Engineer: The target is a DUF4154 domain-containing protein from Chromatiaceae: MFDAPTRGRIGRALWLALCLTCVALPGTAGESADLTRGLKVAYLYNFTRFVEWPRQAAEVPFVIAVIGDDPLAAALRQLEREGRRVGAAPIRIVQADAVAQIGDARILFVGTAAAARLPAILEAVADRPVLLVGDSPGFVGHGVAINFFLKPDILGEGERLRFAIDPRALQGRGLKVSSRLYDVAELVR

The starting minibinder is: MEEEEKEEMYDFIEDHMAAINHPESISDPEERKFYIALYRALASGKFNPKSFRKFKKEYEKFKK

How does it sit?

Analyst: Its first helix runs along the target's Y43, Y45, N46 and F50, with acidic side chains reaching the target's R49, R84, R162 and R180. Its second helix rests against the target's L39 and L155. All structures here are computed models, and the outcomes are predictions from them, not measurements.

Engineer: What does a candidate with E14Q and E24R in the first helix do?

Analyst: It ranks worse, and the model cannot place it reliably. The starting E14 pairs with the target's R49 and R180, and E24 with its R162. An arginine at 24 may repel R162, but the swaps aren't tested separately. The starting design remains the incumbent.

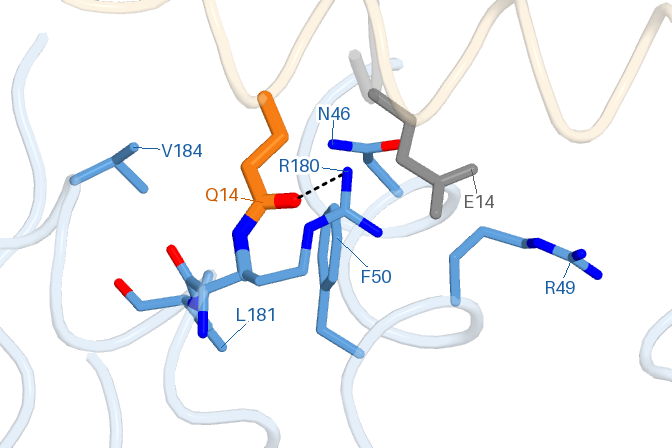
E14Q near the target's R49, F50 and R180, with the old side chain gray, the new one orange and target residues blue. These views use one predicted model apiece and draw its polar contacts as dashes; only those that persist from model to model count as bonds in the text.

Engineer: And N21Q in the first helix with L42I in the second?

Analyst: Predicted affinity is far higher, making this the incumbent. Q21 keeps the asparagine's hydrogen bonds to the target's Y43 and R162, and its extra length reaches F163 and the L161 backbone. Binder residue 42 touches the target's L39 either way. The new reach may help, though neither swap can take sole credit.

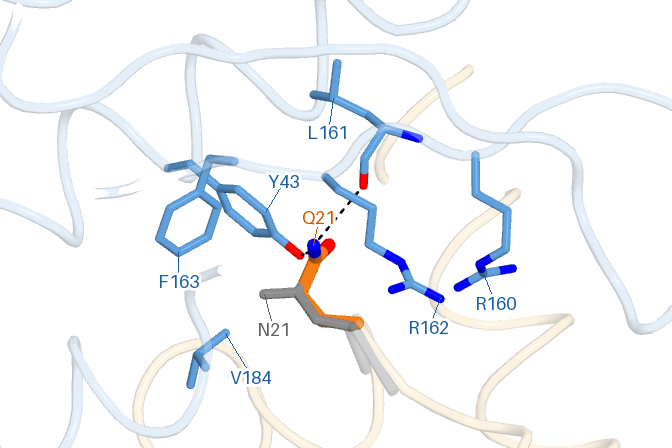
N21Q among the target's Y43, L161, R162 and F163.

Engineer: Suppose we combine E14D, Q21R and P23L with the second helix's Y39F?

Analyst: That is a far poorer predicted binder, with no dependable pose, so the incumbent stays. F39 lacks the hydroxyl that bonds to the target's L161 backbone, and R21 brings positive charge toward its R162. Shortening E14, or replacing P23 against the target's L155 and R160, could also matter.

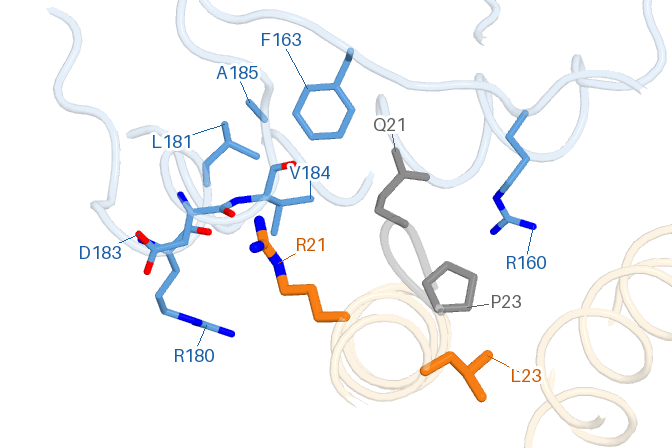
Q21R and P23L laid onto the earlier pose, near the target's R160, F163 and V184.

Engineer: What about D11E alone, in the first helix?

Analyst: The ranking hardly moves, and the swap is left out. D11 forms a salt bridge with the target's R49, while the longer glutamate only grazes it, suggesting that this bridge contributes little.

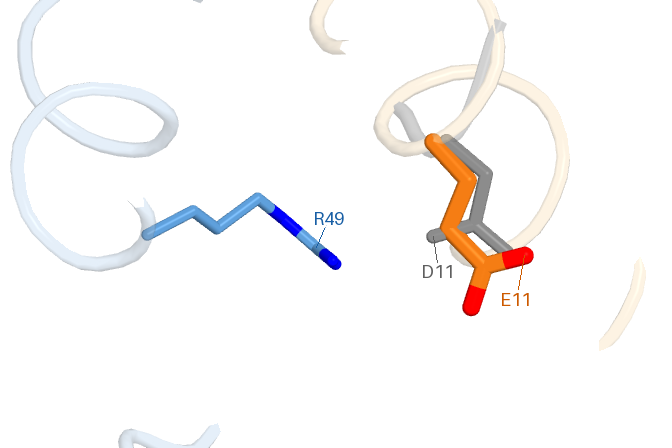
D11E beside the target's R49.

Engineer: How do I36F and I42L fare in the second helix?

Analyst: They are predicted to destabilize the complex and are dropped. Residue 42 still meets the target's L39. F36 extends beyond the target's L155 to D153 and R160, but the binder's P23 and R32 lose L155. The ring may crowd its neighbors, although the return to leucine could contribute.

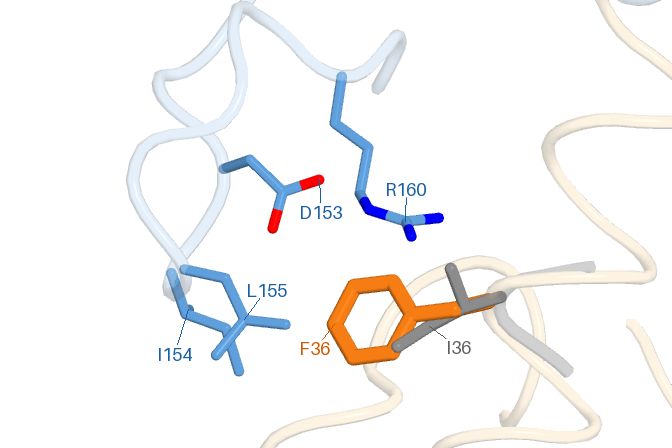
I36F near the target's D153, L155 and R160.

Engineer: What happens with I20M, in the first helix?

Analyst: We expect a much weaker binder, so I20 stays. The backbone hydrogen bond to the target's R160 survives, but the pose shifts and the binder's Q21 loses the target's F163. Perhaps the branched isoleucine seats the helix in a way flexible methionine cannot.

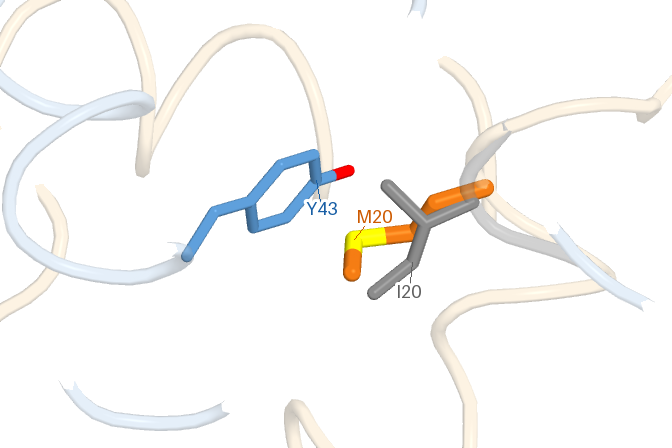
I20M near the target's Y43, with the old binder laid onto the new pose.

Engineer: And K6L, near the start of that helix?

Analyst: It is predicted to stabilize the complex and becomes the incumbent. Leucine gives up the lysine's salt bridge with the target's E82 but still lies against that residue, and the binder's Y10 now does too. Nonpolar packing seems worth more here than the charge pair.

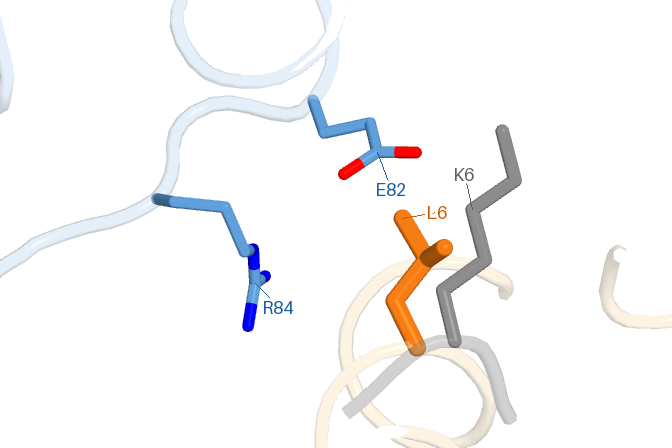
K6L beside the target's E82 and R84.

Engineer: What comes of D11E, E14G, P23A and E24D together, all in the first helix?

Analyst: This candidate ranks better, and all four carry forward. E11 leans on the target's R49 without a salt bridge, G14 gives up the bridges to R49 and R180, and A23 only brushes R160. The shorter D24 switches its pairing from the target's R162 to R160 and bonds to the I154 backbone, despite nearby negative D153.

Meanwhile, the binder's E7 gains the target's Y45 while losing its bridge to R49, and Q21 loses its hydrogen bonds to Y43 and L161. Smaller side chains may let the helix settle differently, but no single swap is shown to cause the gain.

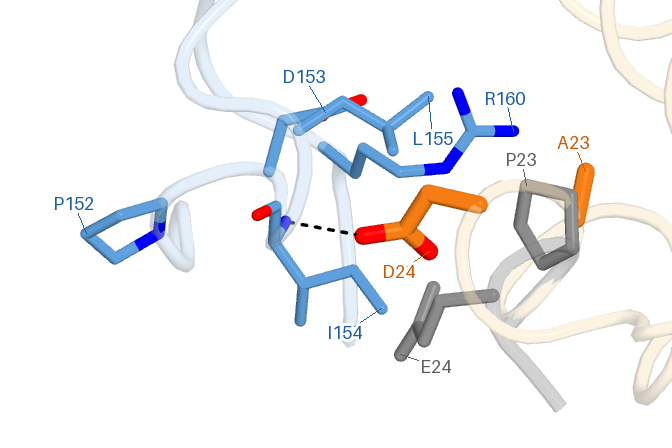
E24D and P23A near the target's D153, I154, L155 and R160, with the old binder laid onto the new pose.

Engineer: What does E7L do in the same helix?

Analyst: Predicted affinity is far lower, and E7 is kept. The glutamate hydrogen-bonds to the target's Y45 and pairs with R84, whereas leucine scarcely reaches either. The binder's Y10 also loses the target's E82. An acid here probably anchors this end of the helix.

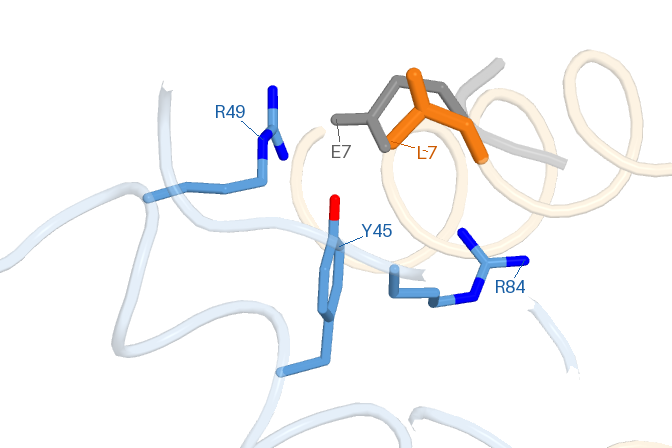
E7L near the target's Y45, R49 and R84.

Engineer: How about S25E, at the helix's other end?

Analyst: It ranks about level, leaving the incumbent in place. Serine just skims the target's I154, while glutamate packs against it and pairs with R162. The added contacts bring no clear predicted benefit.

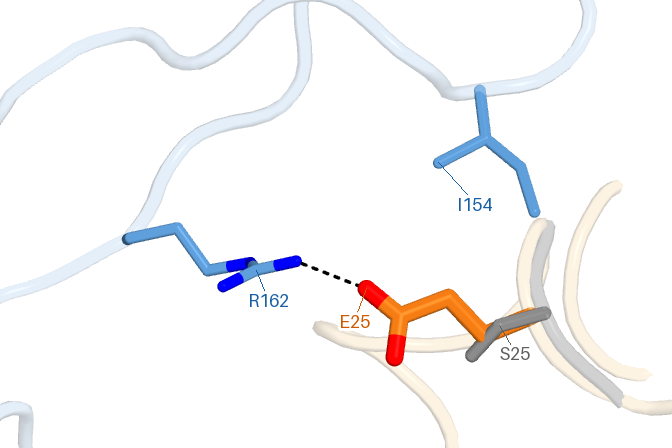
S25E beside the target's I154 and R162.

Engineer: And R40K in the second helix?

Analyst: Predicted affinity is essentially unchanged, so R40 stays. Neither side chain makes lasting contact with the target, and the charge is conserved.

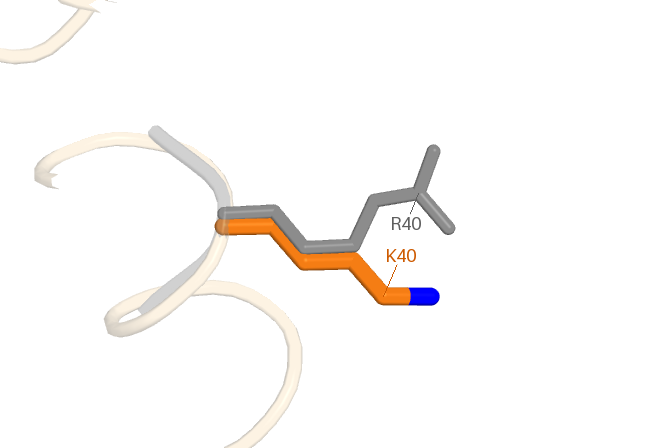
R40K, with no target residue close enough to draw.

Engineer: What about E3S with H22Y, in the first helix?

Analyst: The pair makes no real difference to the ranking and isn't adopted. S3 hydrogen-bonds to the target's R84, which E3 hardly reaches. Y22 still lies against the target's R162 but trades the histidine's hydrogen bond there for one to the V184 backbone. The binder's I13 loses the target's Y43, so gains and losses may cancel.

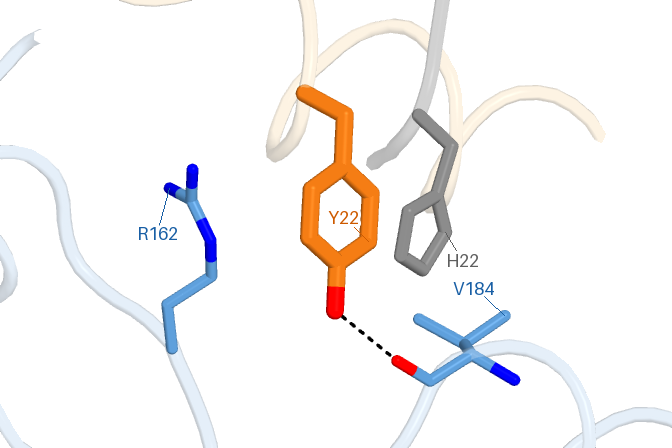
H22Y beside the target's R162 and V184.

Engineer: What if the swap is E7D?

Analyst: That is an equally good predicted binder, near enough, and the incumbent holds. Aspartate loses the target's Y45 but keeps the salt bridge to R84. Set beside the leucine result, this suggests the charge matters more than the Y45 contact.

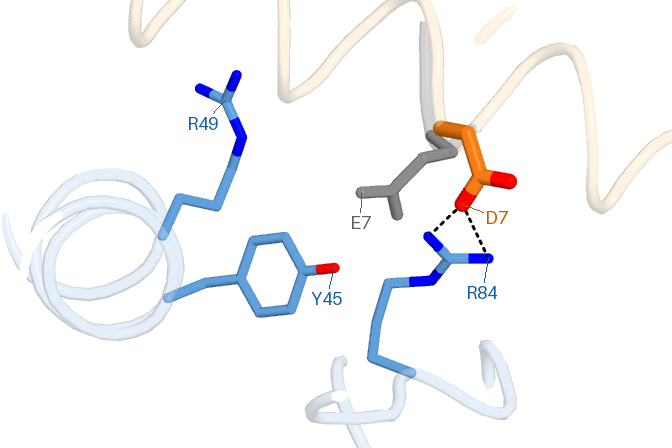
E7D near the target's Y45, R49 and R84.

Engineer: Take L6F and D24R in the first helix, with Y39M and A43M in the second?

Analyst: The candidate ranks far worse, lacks a trustworthy pose and is discarded. R24 would face the target's R160 with like charge, and M39 cannot make the tyrosine's bond to L161. F6 adds bulk by the target's E82 and R84, as does M43 where the binder's backbone bonds to the target's G38. Any of these could be responsible.

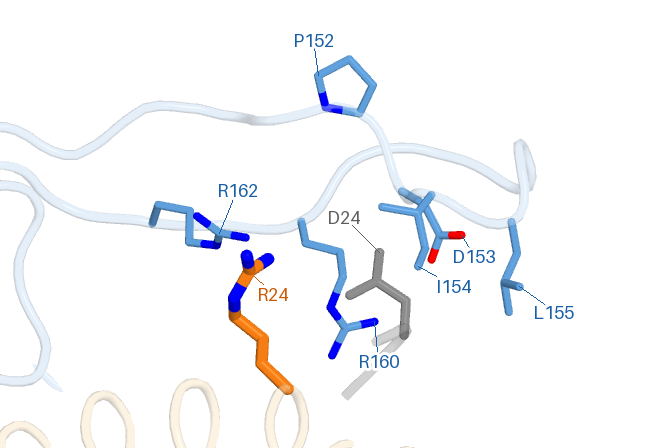
D24R laid onto the earlier pose, near the target's D153, R160 and R162.

Engineer: And restoring the starting residues with Q21N and D24E?

Analyst: Expected binding strength is much the same, so Q21 and D24 remain. N21 loses the target's F163 but hydrogen-bonds to Y43. E24 loses the target's I154 but pairs with both R160 and R162. Either pair seems workable here, which cautions against crediting Q21 or D24 alone for the earlier gains.

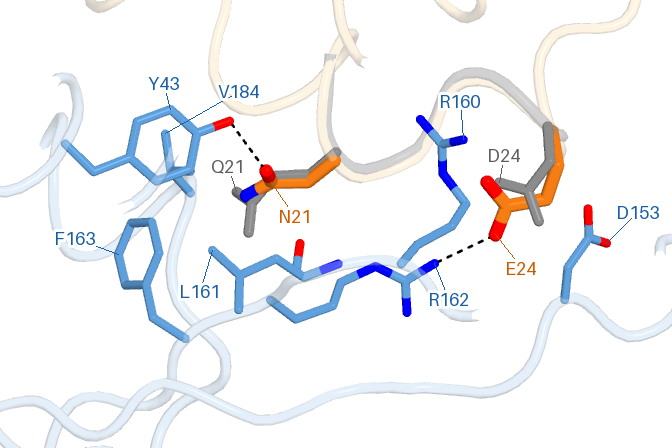
Q21N and D24E among the target's Y43, R160, R162 and F163.

Engineer: How does the first helix take L6V, E7S, I20L and Q21Y?

Analyst: They are predicted to destabilize the complex greatly, and none is kept. V6 loses the target's R84, S7 reduces the salt bridge there to a hydrogen bond, and L20 loses the backbone bond to R160. Y21 reaches the target's V184, A185 and E186, but the binder's H22 comes off R162. The single swaps at 7 and 20 make those positions suspects, without settling it.

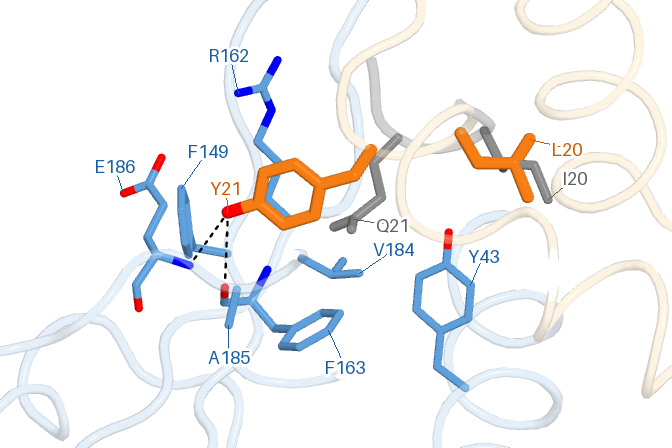
Q21Y and I20L near the target's Y43, F163, V184 and E186.

Engineer: What about L6I alone?

Analyst: It ranks about the same, so leucine stays. Both side chains rest on the target's E82 and R84, consistent with their similar size and nonpolar character.

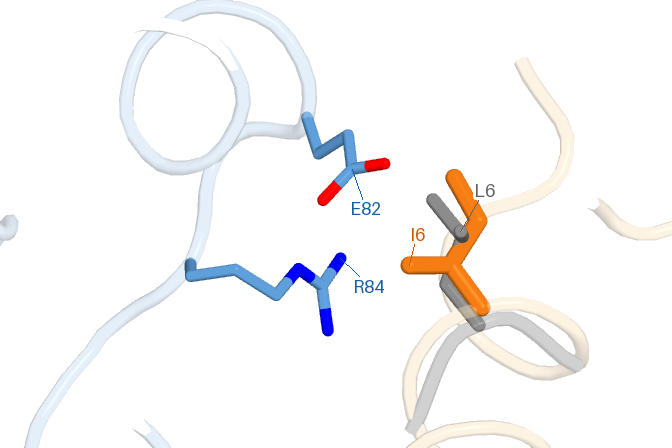
L6I beside the target's E82 and R84.

Engineer: Which design comes out best overall?

Analyst: The incumbent, carrying K6L, D11E, E14G, N21Q, P23A, E24D and L42I. It has a confidently modelled interface and far higher predicted affinity than the start. Its sequence is: MEEEELEEMYEFIGDHMAAIQHADSISDPEERKFYIALYRAIASGKFNPKSFRKFKKEYEKFKK

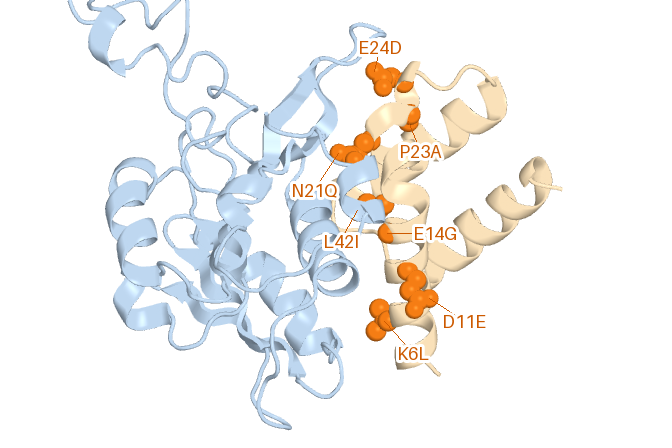
The whole final complex, target pale blue and binder pale orange, with side chains that differ from the start as orange spheres.

Engineer: So what does this target want from a binder?

Analyst: The predictions favor leucine or isoleucine at binder position 6 against the target's E82, an acid at 7 facing R84, and isoleucine at 20. With less certainty, since these swaps come in groups, they favor an amide at 21 near the target's Y43, an acid at 24 near R160, and tyrosine at 39 for the L161 backbone. The binder's Y10 and M17 pack extensively into the target's helices, and I13 joins them, though none is varied.

Salt bridges from binder positions 11 and 14 appear dispensable, and an extra one from 25 adds little. The predictions argue against leucine at 7 and methionine at 20 and, more tentatively, against arginine at 21 or 24 and a bulky ring at 36.